# Nanobody variants against prefoldin subunit beta

The target is prefoldin subunit beta from a Candidatus Aenigmatarchaeota archaeon.

Target sequence: MMTDQEQAQLVGQAQSYQQQMQNFMVQKETLNMQLMEVKKAIEDLEGTNDAEVYKISGPLLIKTKQADAQKELKEKQELLEARVKNIDKKETQIKEKIEEIREKLTKGSGASAG

Starting nanobody, numbered sequentially along the chain: QVQLVESGGGLVQPGGSLRLSCAASGFTLEFYNNYWVRQAPGKGPEWLSHMSDFDGSTKYTDSVKGRFTISRDNAKNTLYLQMNSLKPDDTAVYYCVAGDDEDGGQQYWGQGTQVTVSS

This is the structural model for those sequences.
């Protein structure tokens, strides 16, 4: 039988994992929005024949070559995709930990079909 | 409540060894990049060692490579720094840091532990 202290500790662990899950879900949403913006920019860039484009850098508009802009955007796309994939891995790990805790709490209740 | 607590610092003679610990609560070290950072008197922070949140791989700055070893015990949610062959130049406050890569990600810092290597 699980003590009240042990049960409270497990509940606290599950709450911590749930909070971390929520934080990663919010982070992933932000990354996916950035990824969508980058993909749209790449699509628009591919639809133009202009050799030069403008890049916003803080308060400045900086003239840059289309090829350089395309390379920069594709590199950013790859970085964002890798970060999303890493968050997916963490979310999977957290879901597994929460389920393990749920099983311990259910087993500790002493339920019997008997 | 998120917390990082360093311990294991102290006074040691040159050539000696120390093992620093960093206990985390309120979050899981394994999900973040883990670092050791030190700050010597009158100097800026020096990022000594990194353990990757991706695959757990480790990297070191040249000044400590071969002498210091970063490790983590996931069951205890504790990060370690084994420091061997200590030199007076290693005298500093040592901090445990956990967080995401750049881009304004979440970053947690401990209070620091003092290491003094007297010659």
């Amino acid at each position: 039988m699980m003590t009240d202290q042990e049960q409270a500790q497990l509940v606290g662990q599950a709450q911590s994992y749930q909070q971390q899950m929520q934080n990663f879900m919010v982070q992933k949403e932000t990354l996916n929005m950035q990824l969508m913006e980058v993909k749209k920019a790449i699509e628009d860039l591919e639809g133009t024949n202009d050799a030069e484009v403008y890049k916003i850098s803080g308060p400045l508009l900086i003239k840059t070559k289309q090829a350089d802009a395309q390379k920069e955007l594709k590199e950013k796309q790859e970085l964002l995709e890798a970060r999303v994939k890493n968050i997916d891995k963490k979310e999977t790990q957290i879901k597994e930990k929460i389920e393990e805790i749920r099983e311990k709490l259910t087993k500790g209740s002493g339920a019997s079909a008997g | 409540q998120v917390q990082l607590v360093e311990s294991g610092g102290g006074l040691v003679q040159p050539g000696g060894s120390l093992r620093l610990s960093c206990a985390a609560s309120g979050f899981t070290l394994e999900f973040y990049n883990n670092y050791w950072v030190r700050q010597a008197p009158g100097k800026g922070p020096e990022w000594l060692s990194h353990m990757s949140d991706f695959d757990g791989s480790t990297k070191y700055t040249d000044s400590v490579k071969g002498r210091f070893t970063i490790s983590r015990d996931n069951a205890k949610n504790t990060l370690y720094l084994q420091m061997n062959s200590l030199k007076p130049d290693d005298t500093a406050v040592y901090y445990c840091v956990a967080g995401d890569d750049e881009d304004g990600g979440q970053q947690y810092w401990g209070q620091g532990t003092q290491v003094t290597v007297s010659s």

Every structure here, and every rise, fall or lack of change in binding, is a prediction rather than a measurement.

## CDR2 and CDR1 around the target's Lys90

The first variant carries D53Y in CDR2, and computed binding goes down sharply. In the starting nanobody, which serves as the template, Asp53 forms a salt bridge with the target's Lys90. Tyrosine removes the negative charge and adds a bulky ring, either of which could be responsible. The variant cannot be placed reliably on the target, so its new contacts are unknown.

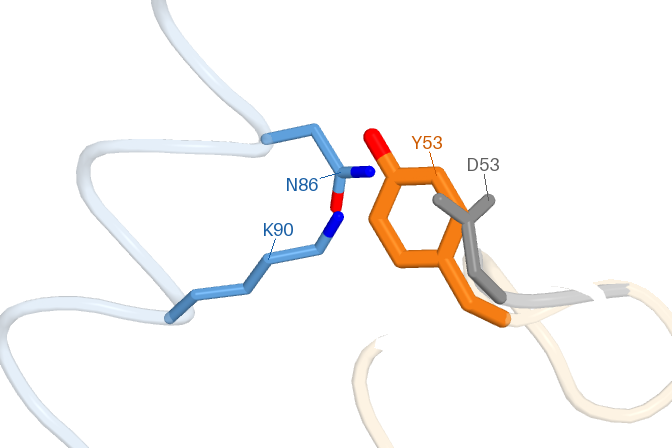
D53Y near Asn86 and Lys90, with the variant laid onto the template's pose; in the close-ups the old side chain is gray, the new one orange and the target's residues blue. In every panel, a dashed line is a polar contact in that particular model; the text goes by what most predictions agree on, which may be fewer bonds.

With F31L in CDR1, computed binding stays about level. The binder's Phe31 rests against the target's Tyr17, Phe24, Lys90, Gln93 and Ile94, and its backbone hydrogen-bonds to Lys90. Leucine keeps that bond but reaches only Lys90 and Ile94. The pose shifts: the binder's Thr28 trades its hydrogen bonds with the target's Gln20 for one with Tyr17, while the binder's Gly26 and Tyr32 gain bonds to Gln20. These may offset the smaller hydrophobic contact. The template keeps Phe31.

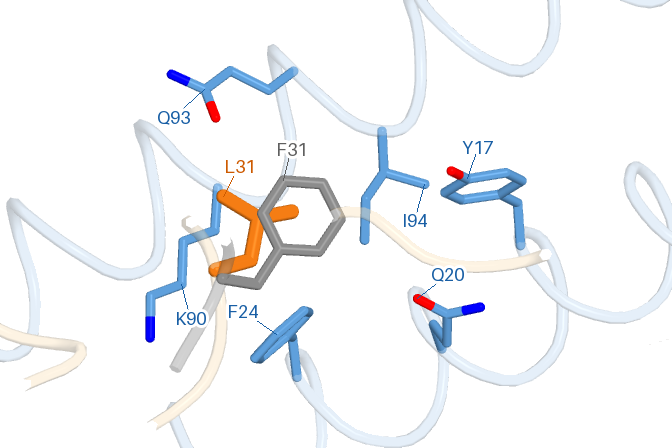
F31L with the target's Tyr17, Gln20, Phe24, Lys90, Gln93 and Ile94.

F31D, at the same position, sends computed binding far down. No dependable pose emerges to compare with the broad contact of Phe31. Aspartate is short and charged, and probably suits the nonpolar surface of the target's Phe24 and Ile94 poorly, even with Lys90 close by.

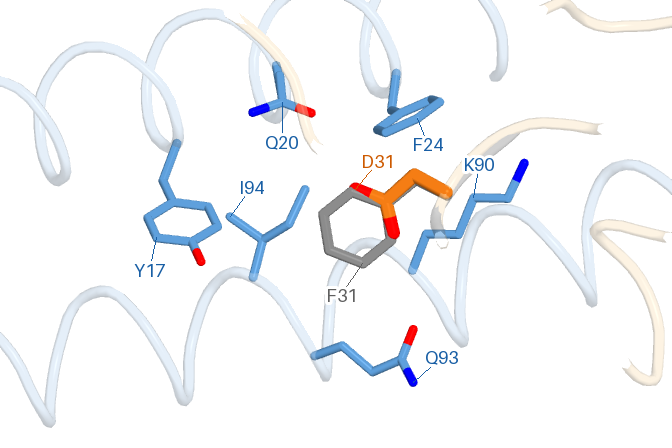
F31D among the target's Tyr17, Phe24, Lys90 and Ile94, with the variant laid onto the template's pose.

## CDR1 beside the target's Phe24

The next mutation is Y32T, and computed binding goes down steeply. The template's Tyr32 lies against the target's Phe24, whereas the threonine variant has no well-defined position on the target. Threonine retains a hydroxyl but lacks the ring and the reach that the contact with Phe24 seems to need.

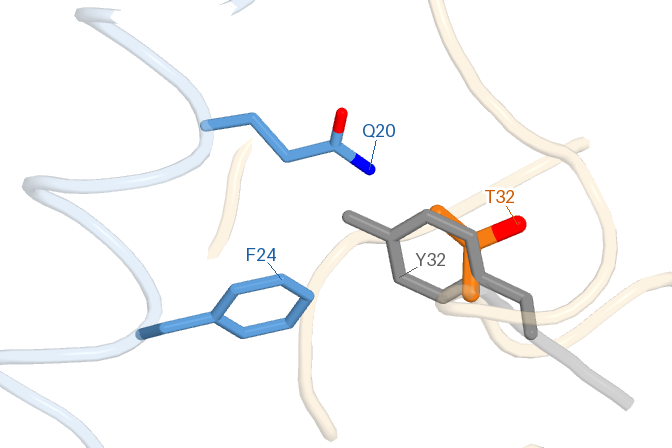
Y32T beside the target's Gln20 and Phe24.

Pairing Y32I with D103Q in CDR3 also makes computed binding go down a long way, and the pose is again uncertain. Isoleucine is hydrophobic but offers the target's Phe24 no flat aromatic face. Glutamine removes the charge of the binder's Asp103, which only grazes the target's Arg83. Either mutation could contribute, although Y32T shows that losing the tyrosine can be enough.

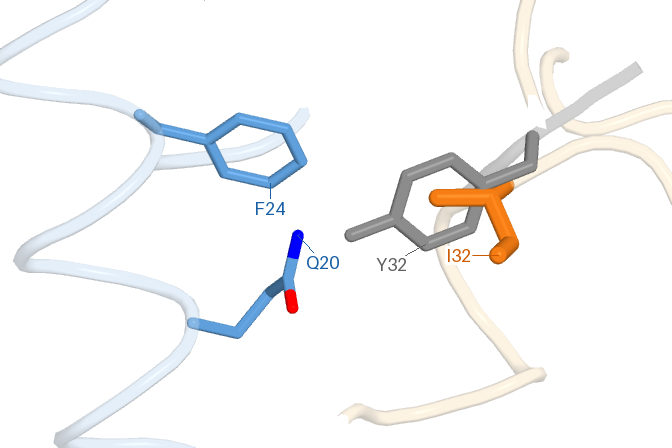
Y32I beside the target's Gln20 and Phe24.

For Y32D alone, computed binding is far down, with no trustworthy pose. A small carboxylate replaces the ring that meets the target's Phe24. Polar, aliphatic and acidic replacements have now all accompanied large losses, which suggests that the size and shape of tyrosine matter here. Tyr32 stays in the template.

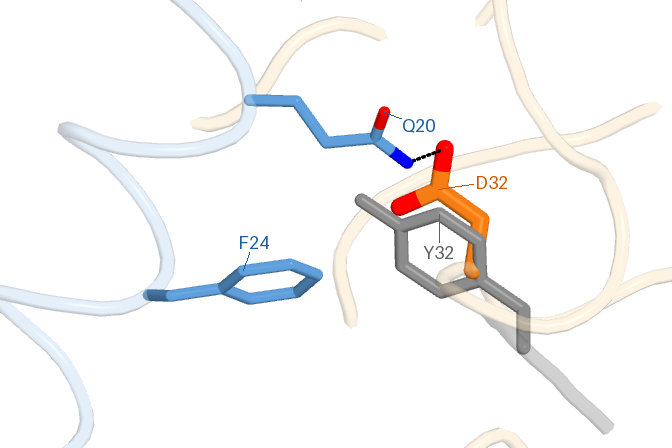
Y32D beside the target's Gln20 and Phe24.

## Contacts across the three loops

G26K in CDR1 leaves computed binding essentially unchanged. The binder's Gly26 hydrogen-bonds to the target's Ser16 through its backbone, and lysine does the same, which probably explains the tolerance. Elsewhere, the binder's Tyr32 gains a hydrogen bond to the target's Gln20, and its Glu102 settles against the target's Arg83. Neither brings a clear benefit, and Gly26 is retained.

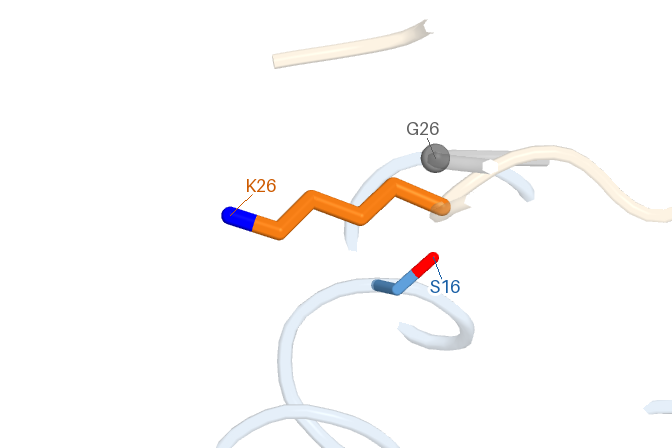
G26K next to the target's Ser16.

When CDR2 takes F54H, computed binding goes down. The template's Phe54 leans on the target's Asn86 and makes a backbone hydrogen bond to Lys89. Histidine loses that bond and only brushes the target's Ala82 and Asn86. Its smaller, more polar ring appears to cover this stretch of helix less well.

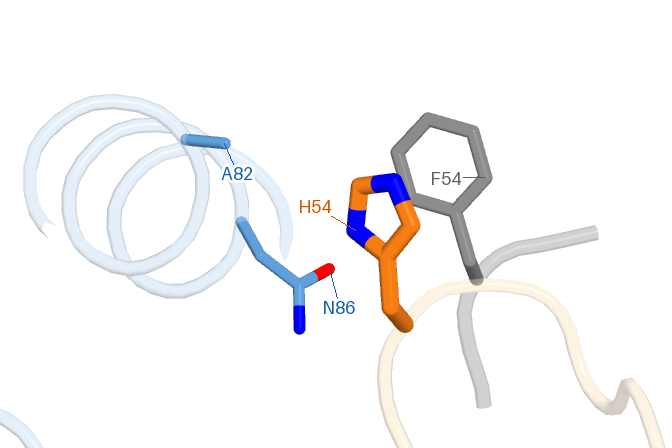
F54H near the target's Ala82 and Asn86.

Computed binding holds steady with D100T in CDR3. The hydrogen bond from the binder's Asp100 to the target's Gln27 fades to a marginal contact, and the pose shifts. The binder's Gly26 and Tyr32 take over from Thr28 in hydrogen-bonding to the target's Gln20, while its Phe54 gains contact with the target's Ala82. The bond to Gln27 seems dispensable, or is compensated by this rearrangement. The template is still the starting sequence.

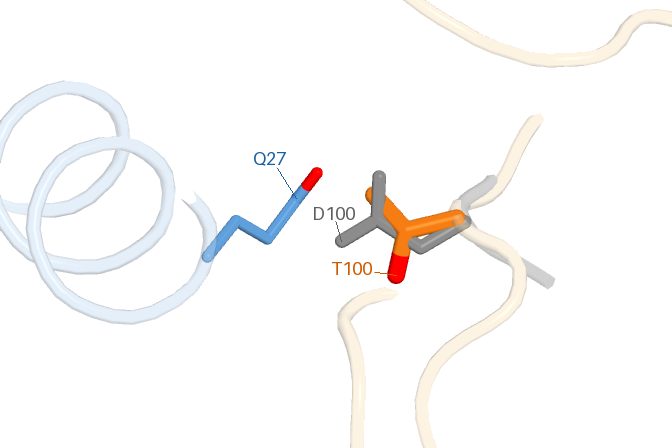
D100T near the target's Gln27, with the template laid onto the variant's pose.

## CDR1 across the target's helices, and the CDR3 flank

A variant combines F27H and F31T, and computed binding goes down heavily. The binder's Phe27 has only light contact with the target's Ser16 and Gln20, while Phe31 covers the patch around the target's Phe24 and Ile94. Both become more polar, and no convincing pose remains. Losing the hydrophobic side chain at 31 is a plausible cause, in line with F31D, but the effect of His27 cannot be separated.

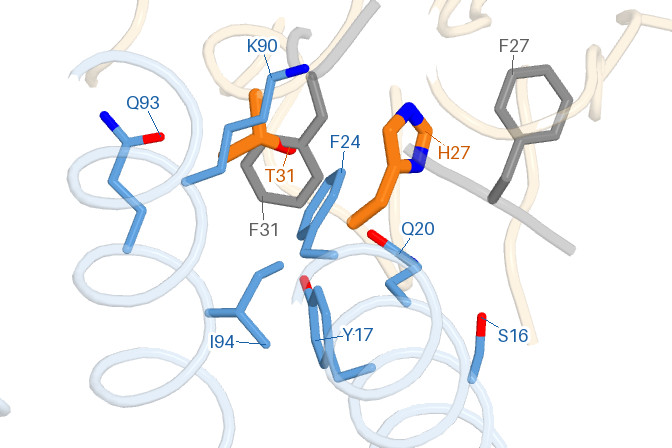
F27H and F31T with the target's Ser16, Tyr17, Gln20, Phe24, Lys90, Gln93 and Ile94.

With F31W, computed binding goes up. Tryptophan preserves the contacts of phenylalanine with the target's Tyr17, Phe24, Lys90, Gln93 and Ile94, including the backbone bond to Lys90, and adds a hydrogen bond to Gln93. The indole ring offers both a broad nonpolar face and an NH donor, a good match for a hydrophobic patch with a polar edge.

The pose also shifts. The binder's Gly26 moves its backbone bond from the target's Ser16 to Gln20, and the binder's Tyr32 gains a bond to Gln20 as Thr28 loses its own. The binder's Phe54 now reaches the target's Leu79. Similar exchanges at Gln20 occur with F31L and D100T without benefit, so the indole's own contacts are the likelier explanation. This variant becomes the template.

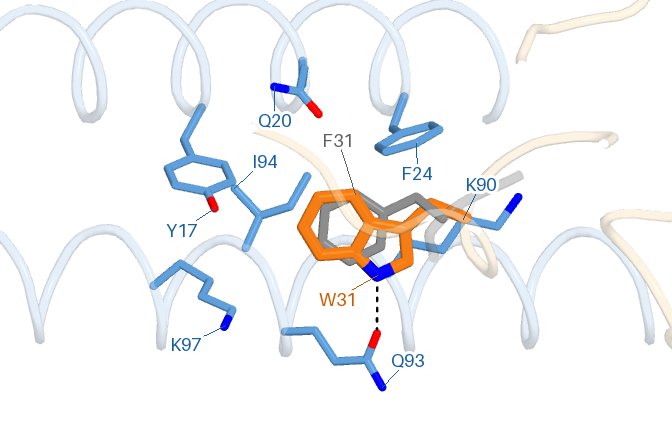
F31W among the target's Tyr17, Gln20, Phe24, Lys90, Gln93, Ile94 and Lys97.

On that template, T28D makes computed binding go up again. In the shifted pose, the binder's Thr28 sits at the edge of contact with the target's Lys97. Aspartate turns that proximity into a salt bridge, and the complementary charge probably accounts for the gain. Asp28 is carried forward with Trp31.

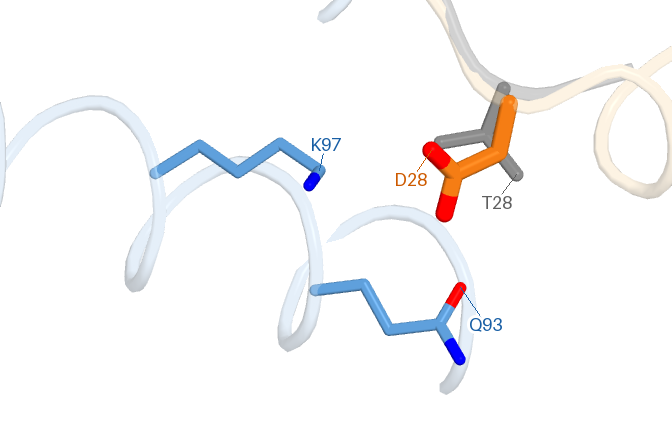
T28D near the target's Gln93 and Lys97.

E30S in CDR1 and Y108F in CDR3 are introduced together, and computed binding goes up. The binder's Glu30 skims the target's Lys90 and Gln93, while serine skims only Lys90. The binder's Tyr108 has a faint contact with the target's Gln20, and phenylalanine has no lasting contact at all. These changes do not explain the gain, and neither mutation is tested alone. Both enter the template.

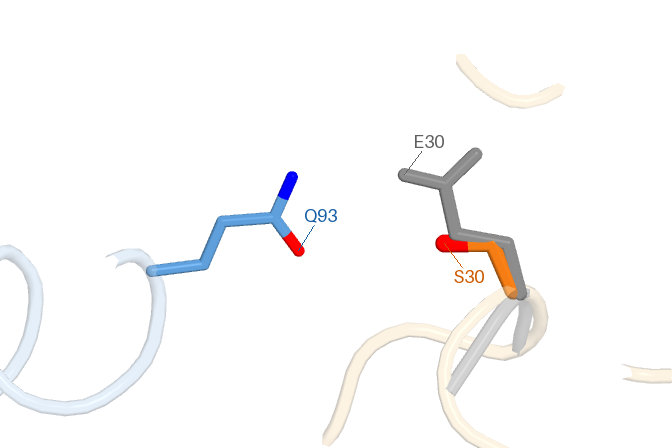
E30S near the target's Gln93.

G105K in CDR3 makes no appreciable difference to computed binding. Neither glycine nor lysine stays in contact with the target, so the added charge apparently finds no partner. The template keeps Gly105.

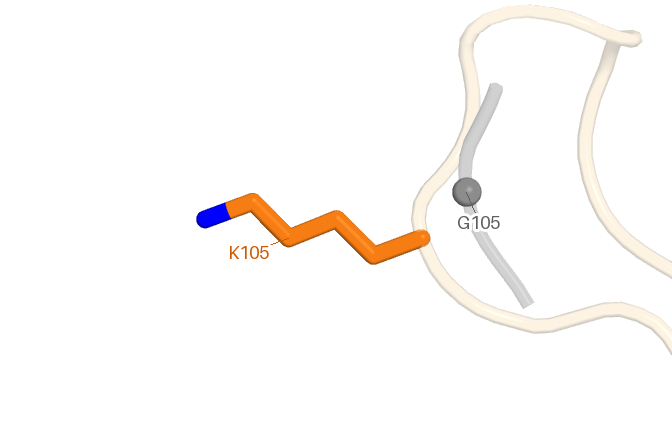
G105K, with no target residue close enough to be drawn.

After F27M in CDR1, computed binding is much the same. Phenylalanine and methionine both sit at the fringe of the target's Tyr17 and Gln20. Such a peripheral contact seems to accept a flexible hydrophobic chain as readily as a ring. Phe27 remains in the template.

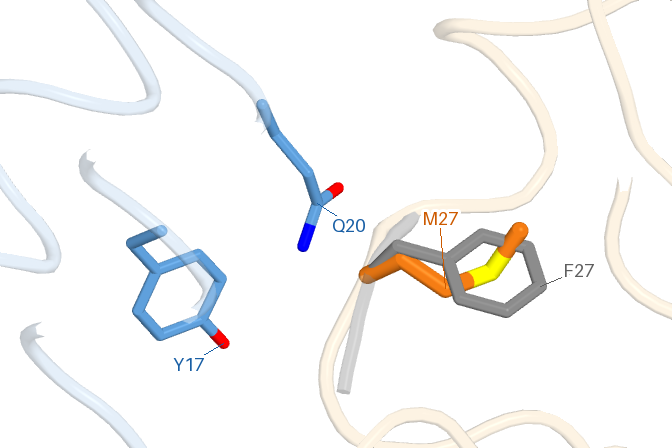
F27M near the target's Tyr17 and Gln20.

## CDR2 and CDR3 near the target's Lys90 and Gln27

Back in CDR2, the mutation is D53N, and computed binding goes down. The salt bridge from the binder's Asp53 to the target's Lys90 gives way to weak contacts with Asn86 and Lys90. Asparagine is nearly the same size as aspartate but neutral, so this comparison points to the negative charge itself.

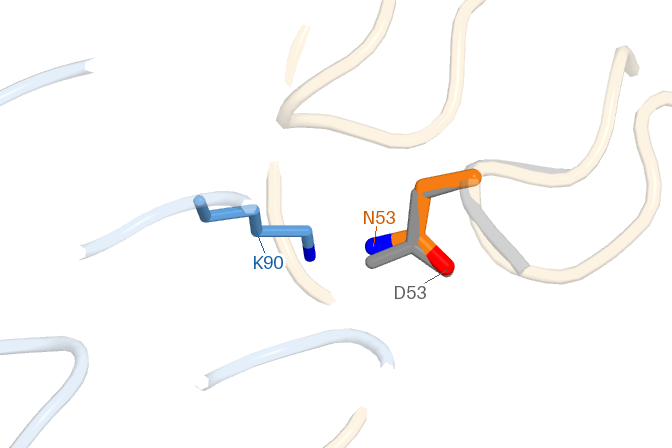
D53N beside the target's Lys90.

D53R takes computed binding down by a wide margin. Arginine hydrogen-bonds to the target's Gln27, but the salt bridge to Lys90 is gone, and the binder's neighboring Phe54 loses contact with the target's Leu79 and Ala82. Repulsion from Lys90 and added bulk may both contribute. Every replacement at 53 removes the charge pair, and the larger ones, tyrosine and arginine, cost most. The template retains Asp53.

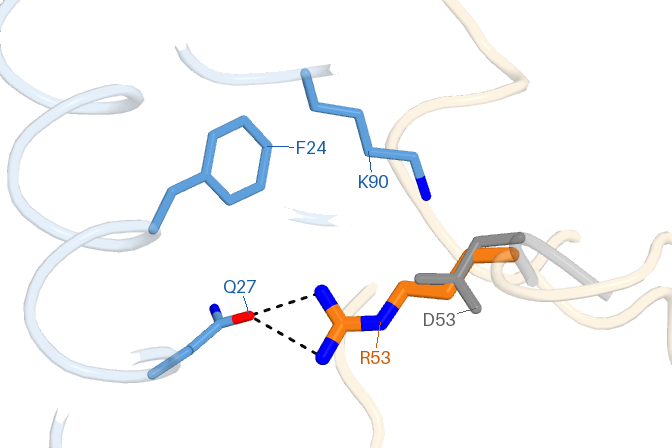
D53R with the target's Phe24, Gln27 and Lys90.

With D100M in CDR3, computed binding neither rises nor falls noticeably. The hydrogen bond from the binder's Asp100 to the target's Gln27 is exchanged for methionine lying against the target's Asn23 and Phe24. Together with D100T, this suggests a position that tolerates quite different chemistry. Asp100 is kept.

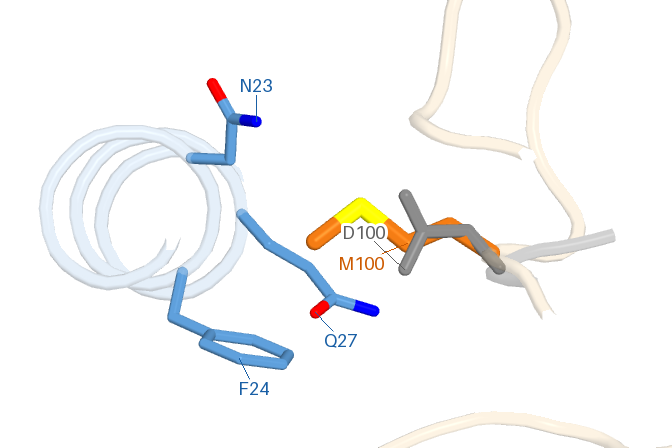
D100M with the target's Asn23, Phe24 and Gln27.

## The assembled interface

The best design overall carries T28D, E30S, F31W and Y108F. Its computed binding is far above that of the starting nanobody, and its interface is predicted with confidence.

Final sequence: QVQLVESGGGLVQPGGSLRLSCAASGFDLSWYNNYWVRQAPGKGPEWLSHMSDFDGSTKYTDSVKGRFTISRDNAKNTLYLQMNSLKPDDTAVYYCVAGDDEDGGQQFWGQGTQVTVSS

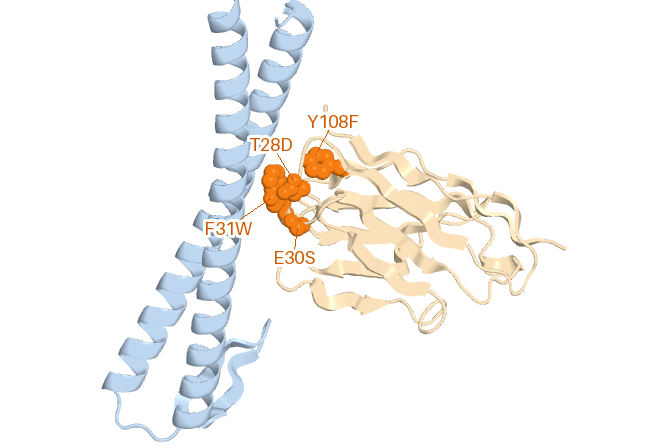
The whole final complex, with the target pale blue, the binder pale orange and the side chains that differ from the start shown as orange spheres.

The predictions favor a binder that lays aromatic side chains across the target's helices. At binder position 31 they prefer tryptophan, which covers the target's Tyr17, Phe24, Lys90, Gln93 and Ile94 and hydrogen-bonds to Gln93. Phenylalanine and leucine are workable there. Position 32 favors tyrosine, which meets the target's Phe24 and hydrogen-bonds to Gln20. Position 54 favors phenylalanine, which in the final model lies along the target's Leu79, Ala82, Arg83 and Asn86.

Acidic side chains are favored opposite the target's lysines, above all the binder's Asp53 facing Lys90. Asp28 also improves computed binding, although its salt bridge to the target's Lys97 is not among the final model's clear contacts. Ser30 and Phe108 are supported only as a pair. Further hydrogen bonds join the binder's Gly26 backbone, Asp100 and Gln106 to the target's Gln20, Gln27 and Asn23, respectively, and binder positions 26, 27, 100 and 105 each tolerate some change.

The predictions argue against small polar or acidic side chains at binder positions 31 and 32, histidine at 54, and neutralizing or reversing the negative charge at 53.